# Editing a nanobody against a Sphingomonas BLUF domain protein

An arginine stood out on a loop of the target, a BLUF domain-containing protein from an unclassified Sphingomonas, where it met both CDR1 and CDR2 of the starting nanobody. All structures and binding changes here were computed from modelled interfaces, not measured.

Target sequence: MIRSIFYVSVSTLVLPVEESRVHDIVDWSRRWNADVGVTGALMFTEKHFAQVIEGPLPAIAELMGKIRRDPRHTRIDVILDRSIRHRQFAGWTMAYSGPEDFIEAQLAPLAPDRPAADRAAAAHALIAVMQDLSGLGTV

Starting nanobody: DVQLQESGGGLVQAGGSLRLSCAASGSLSDFASLGWWRQAPGKEREFVARIFESGSILLADSVKGRFTISIDSAENTLALQMNRLKPEDTAVYYCFARDWYEYWGQGTQVTVSS

Predicted starting complex, target first:
């Protein structure tokens, strides 16, 4: 069984000054995730992060610990946490990095003041968008 | 809805000091971060100072050593202490609060005369 977690968070980065710190996240994540069998996608919209990660339960648990301690974001909100039979991503990558207004329709329904069922549906929809943007989708 | 109101702006001579305050309609502890931005005539709005719910503080290079950001828990206000003011600090100063959304005050004018 594969553990799958989707979360959103509020970025603490001040752009453009701290843009290199986003590159640091991607560089580290690519290496570490490949080593431990974690696949998925990261999205950064200058104001928010969204990420889906999938892999062995011990690896996902350790990675979530690192994610929760990372000072580059706060207000981490796990929207989906489930066991899946088949991976949705062939690897791990950054699917989007850019202005929030270009992805606002997909991101706005994930806001914490939205009903849980609506947020869950929005998370599934955003995963599909990340599969398309990354070219790593397996469905 | 969140409302932010700045106060304490005014006219001050170069080398002087000024203290800005920002009151919120709700508790300031409800936000992930709070801050100050400013906009001079004909220029883009620029970052001045930010304080995060972790307690971490970020200051723009142009104000380091001169400006201090703080929260007055007793008054439920965000403050910006501005020392050794320069004519270049002349701007409208905006209070800023952040959770999932961004919230902005109406702005308060600071004018530094030479």
């Amino acid at each position: 069984m594969i553990r799958s977690i989707f979360y959103v968070s509020v970025s603490t980065l001040v752009l453009p000054v701290e843009e290199s710190r986003v590159h640091d996240i991607v560089d580290w994540s690519r290496r570490w995730n490949a080593d431990v069998g974690v696949t998925g996608a990261l999205m950064f919209t200058e104001k928010h992060f969204a990420q889906v990660i999938e892999g062995p339960l011990p690896a996902i648990a350790e990675l979530m610990g690192k994610i929760r301690r990372d000072p580059r974001h706060t207000r981490i909100d796990v929207i989906l946490d489930r066991s899946i039979r088949h991976r949705q991503f062939a690897g791990w990558t950054m699917a989007y990095s850019g202005p929030e207004d270009f992805i606002e329709a997909q991101l706005a329904p994930l806001a914490p003041d939205r009903p849980a069922a609506d947020r869950a549906a929005a998370a599934h929809a955003l995963i599909a968008v990340m599969q398309d943007l990354s070219g790593l989708g397996t469905v | 809805d969140v409302q932010l109101q700045e106060s304490g702006g005014g006219l001050v001579q170069a080398g002087g000091s000024l203290r800005l305050s920002c009151a919120a309609s709700g508790s300031l502890s409800d936000f992930a971060s709070l801050g100050w931005w400013r906009q001079a005539p004909g220029k883009e709005r620029e970052f001045v100072a930010r304080i995060f719910e972790s307690g971490s503080i970020l200051l723009a290079d142009s104000v380091k050593g001169r400006f201090t950001i703080s929260i007055d828990s007793a008054e439920n206000t965000l403050a910006l202490q501005m020392n050794r003011l320069k004519p270049e600090d002349t701007a409208v100063y905006y209070c800023f609060a952040r959770d999932w959304y961004e919230y902005w005050g109406q702005g308060t004018q600071v004018t530094v005369s030479s």

Numbering runs sequentially along each chain, not by an antibody scheme. Every edit was made in the nanobody, on the best design so far, called the parent sequence.

## Design 1: E53Y

E53 in CDR2 formed a salt bridge with that arginine, target R75, and a hydrogen bond with target T74. With tyrosine there, predicted affinity was far lower. No reliable pose emerged, probably because a neutral ring could not replace the charge pairing in this setting.

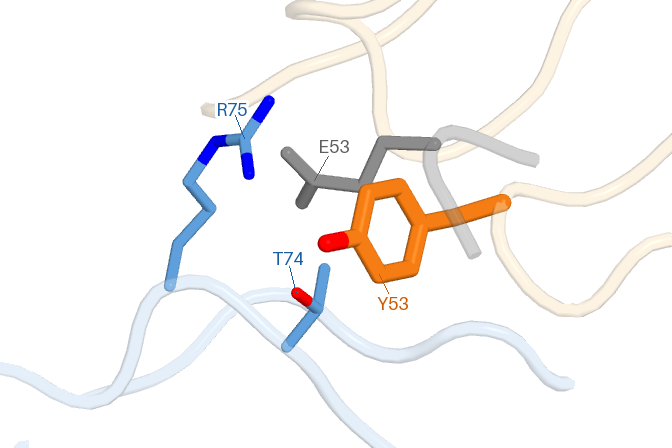
E53Y beside target T74 and R75, with the old side chain gray, the new one orange and target residues blue. The close-ups each come from a single predicted structure, whose polar contacts are dashed; the description keeps to bonds found in a majority of the models.

## Design 2: D30N and F52W

D30 in CDR1 bonded to target R75 through its backbone, and F52 in CDR2 rested on target T12. The pair was predicted to be tolerated, with no clear gain, and was not kept. N30 preserved the bond, which needs no particular side chain. W52 added a hydrogen bond to T12's backbone and reached target V14, to no evident benefit.

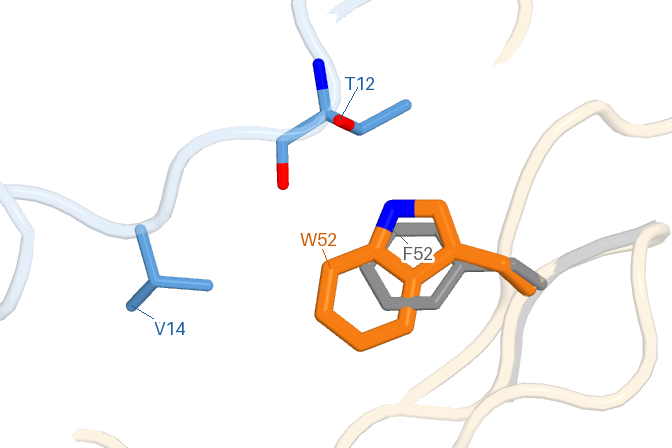
F52W with target T12 and V14.

## Design 3: E53Y, S54T and D99A

Alongside the E53 edit, this design changed S54 in CDR2, which had no stable contact, and D99 in CDR3, which grazed target V10 and R75. It was predicted to bind far worse. The model found no dependable pose, so the added edits evidently did not compensate for the missing salt bridge.

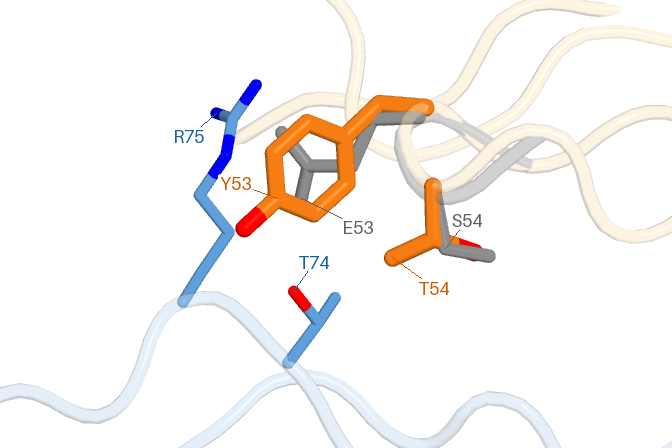
E53Y and S54T overlaid on the parent's pose, near target T74 and R75.

## Design 4: S29G and F31Q

In CDR1, S29 brushed target R75 and F31 bonded to it through the backbone. The design was expected to be a weaker binder. G29 lost touch and Q31 only grazed R75. Binder E53 and R98 also lost hydrogen bonds, despite new contacts from binder R50 and D99. Glycine's flexibility or the missing ring may have unsettled the loop.

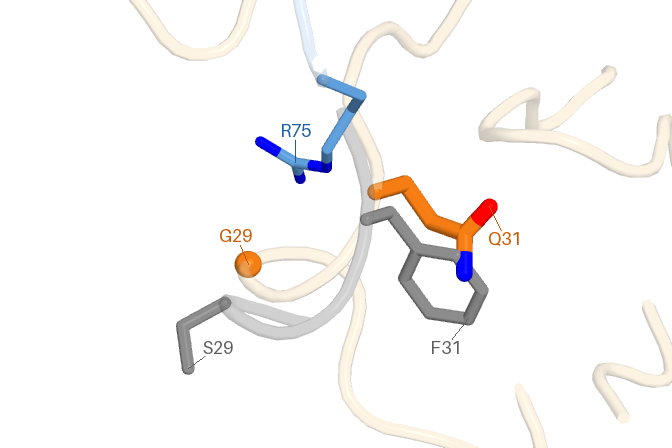
F31Q and S29G near target R75.

## Design 5: Y101L

Y101 in CDR3 lay against target D113 and hydrogen-bonded to it. Leucine was predicted to be severely damaging. The complex had no convincing pose, plausibly because a hydrocarbon side chain offers a carboxylate no hydrogen bond donor.

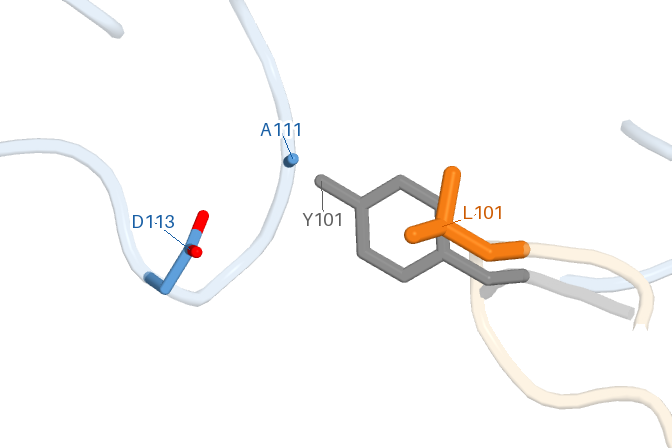
Y101L with target A111 and D113.

## Design 6: L34V

L34 in CDR1 made no lasting contact with the target. Predicted affinity was essentially unchanged, and the parent sequence stayed. Valine was equally uninvolved, as might be expected of a conservative swap away from the interface.

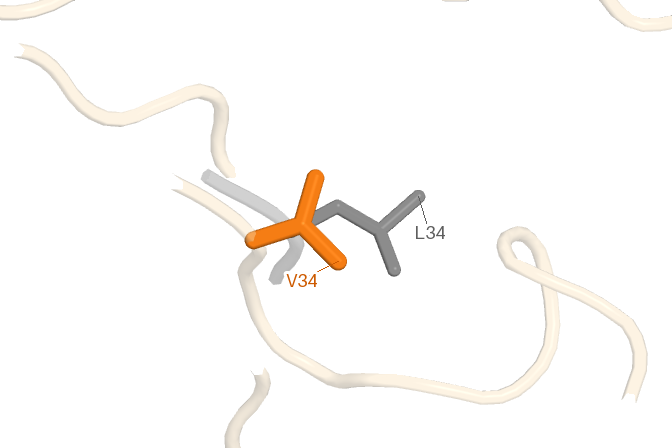
L34V, with no target residue near enough to draw.

## Design 7: F31M and E53Y

Both F31 and E53 engaged target R75, by a backbone bond and a salt bridge respectively. Their joint replacement was far less likely to bind, by the model. M31 merely skimmed R75, and Y53 skimmed target T74. Binder D99 took up a salt bridge with R75, but this apparently could not make up for the losses.

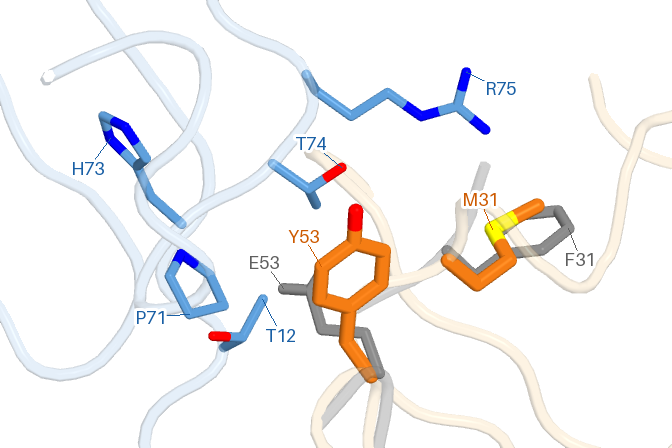
E53Y and F31M near target T12, P71, H73, T74 and R75, with the old binder overlaid on the new pose.

## Design 8: L58I, R98E and W100T

L58 in CDR2 touched target V14. In CDR3, R98 lay on target V10 and K47 and bonded to K47's backbone, while W100 nestled among target V8, H48, L110, A111 and P112. Predicted affinity fell steeply, and no trustworthy pose remained. Threonine could hardly fill the tryptophan's space, but the charge reversal or the isoleucine may have contributed too.

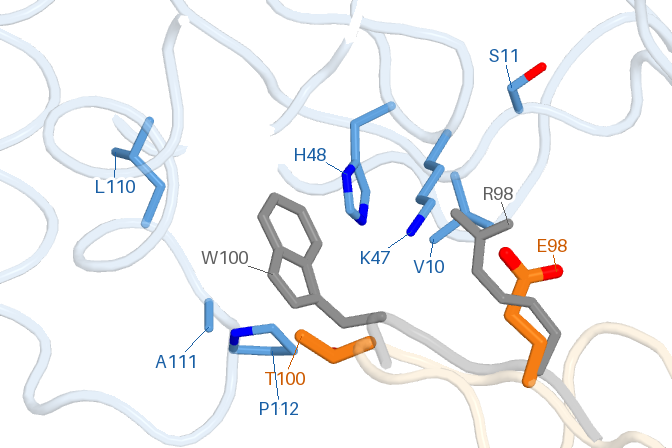
W100T and R98E overlaid on the parent's pose, among target V10, S11, K47, H48, L110, A111 and P112.

## Design 9: S33Q, E53Y and D99A

S33 in CDR1 had no stable contact, E53 held target T74 and R75, and D99 lightly touched target V10 and R75. The combination was predicted to bind better and became the parent sequence.

Q33 hydrogen-bonded to the backbone of target T12, as did binder R50, which also packed against target V14. Binder A32 moved from R75 to V10, F31 lost its bond to R75, and Y53 had no steady partner. The grip seemed to have shifted toward the T12 loop, making the old salt bridge dispensable. Comparison with design 3 pointed to glutamine's longer reach, though S33Q was never tested alone.

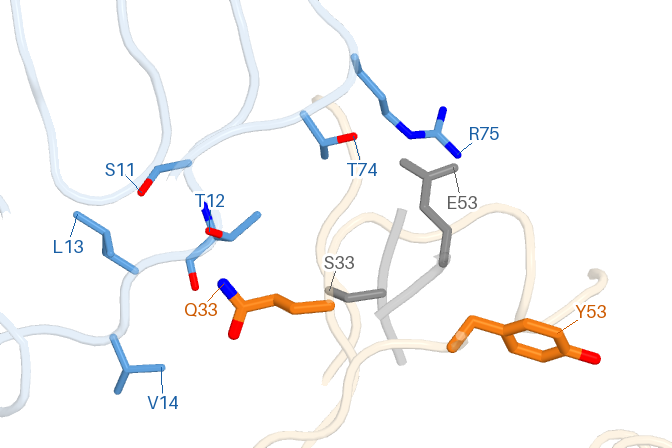
S33Q and E53Y with target S11, T12, L13, V14, T74 and R75.

## Design 10: Y101F

Y101 still hydrogen-bonded to target D113, and this edit removed only its hydroxyl. The result was expected to be a much weaker binder. F101 made no stable contact, suggesting, as leucine had, that the polar bond mattered more than hydrophobic bulk.

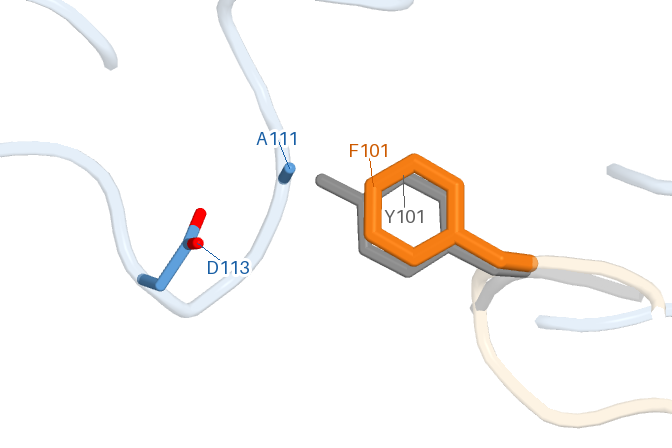
Y101F beside target A111 and D113.

## Design 11: R50W

R50 in CDR2 bonded to the backbone of target T12, packed on target V14 and formed a salt bridge with target E18. Tryptophan was predicted to be highly damaging. W50 did not engage the target, and the pose shifted. A rigid, neutral ring probably could not reproduce arginine's mix of reach, charge and hydrogen bonding.

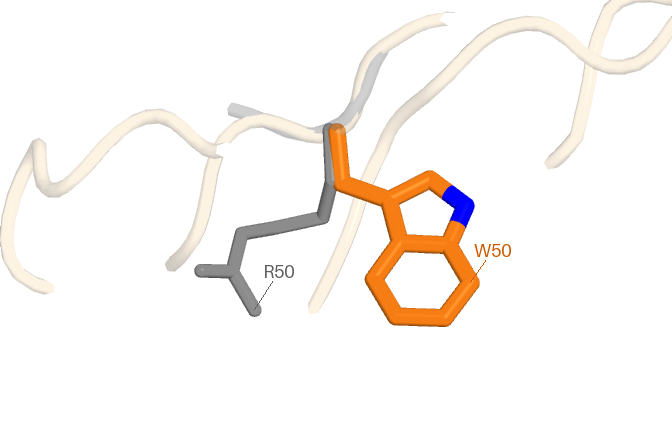
R50W with the old binder overlaid on the new pose and no target residue close enough to draw.

## Design 12: F31M and E102D

F31 now only grazed target R75, while E102 in CDR3 packed against target K47 and formed a salt bridge with it. Predicted affinity was higher, and both edits were carried forward. M31 still grazed R75, D102 kept the packing without the salt bridge, and binder R98 lost a bond to the backbone of target L13. These contacts did not explain the gain.

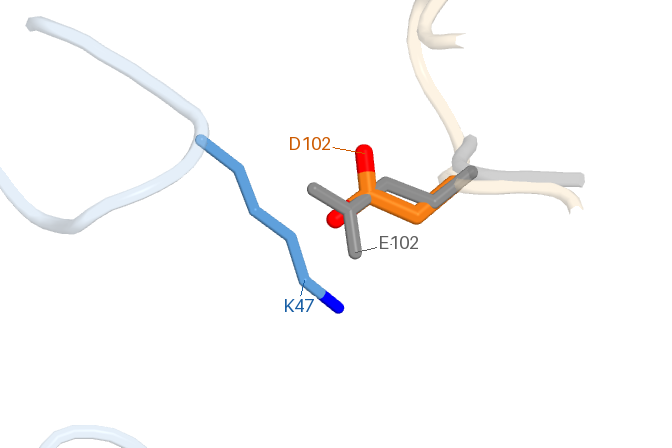
E102D next to target K47.

## Design 13: F52D

F52 rested on target T12. Aspartate was predicted to be advantageous and joined the parent sequence. D52 still touched T12, and neighbouring Y53 now packed on target T12 and P71, although binder R50 came close to the like-charged target R21. The smaller side chain may have made room for the tyrosine, consistent with extra bulk bringing no benefit in design 2.

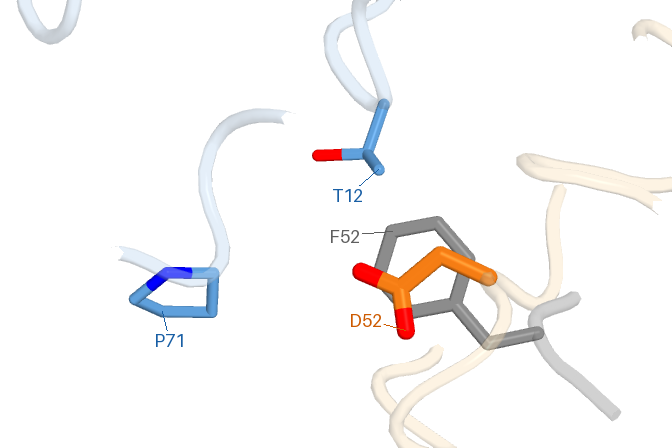
F52D with target T12 and P71.

## Design 14: R98Y

R98 lay on target V10 and K47 and now bonded to the backbone of target E46. The tyrosine variant was predicted to bind worse. Y98 kept the packing but not the bond. Binder D102 gained a salt bridge with K47, while binder W37 and Y53 lost contact with target V14 and P71 respectively. Arginine's flexible, hydrogen-bonding tip probably suited this loop better.

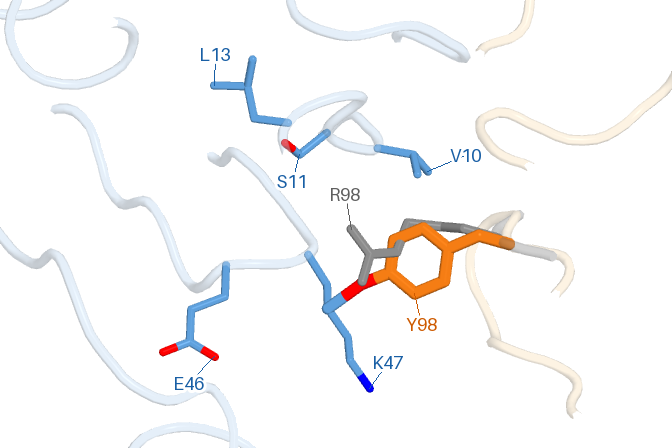
R98Y among target V10, S11, L13, E46 and K47.

## Design 15: A32H, R98Y and Y101N

A32 in CDR1 sat against target V10, R98 spanned target V10, E46 and K47, and Y101 bonded to target D113. By the model, this design was much less likely to bind, and it gave no reliable pose. R98Y had already been unfavourable alone. Histidine may also have crowded V10, and asparagine may have been too short to reach D113.

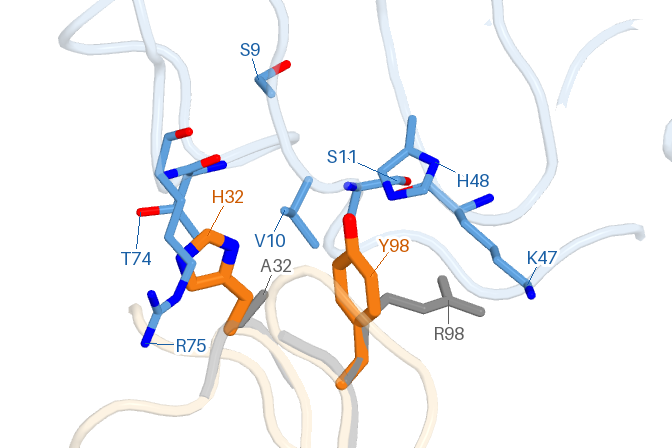
R98Y and A32H overlaid on the parent's pose, near target S9, V10, S11, K47, H48, T74 and R75.

## The final design and what the target favors

Design 13 was the best overall, carrying F31M, S33Q, F52D, E53Y, D99A and E102D. Its interface was confidently modelled, and it was predicted to bind far better than the starting nanobody.

Final nanobody: DVQLQESGGGLVQAGGSLRLSCAASGSLSDMAQLGWWRQAPGKEREFVARIDYSGSILLADSVKGRFTISIDSAENTLALQMNRLKPEDTAVYYCFARAWYDYWGQGTQVTVSS

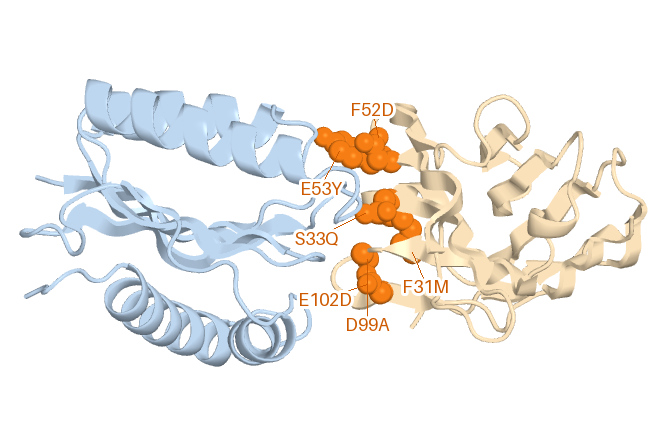
The final complex, with the target pale blue, the binder pale orange and side chains that differ from the start as orange spheres.

In CDR3, the predictions favored tyrosine at 101 to bond with target D113, and arginine at 98 to lie along target V10 and K47 while reaching the backbone nearby. Binder W100 filled the largely hydrophobic patch around target H48, L110 and P112, though its role was never isolated.

At the target's T12 to V14 loop, they favored long hydrogen bond donors: arginine at binder position 50, which also paired with target E18, and probably glutamine at 33, which ended up bonded to the backbone of target L13. Binder W37, F47 and L58 covered V14, and a small aspartate was preferred to phenylalanine at 52.

The changes to avoid, by the model, were removing the hydroxyl at 101, putting aromatic rings at 50 or 98, and giving up the salt bridge between binder E53 and target R75 without new support elsewhere.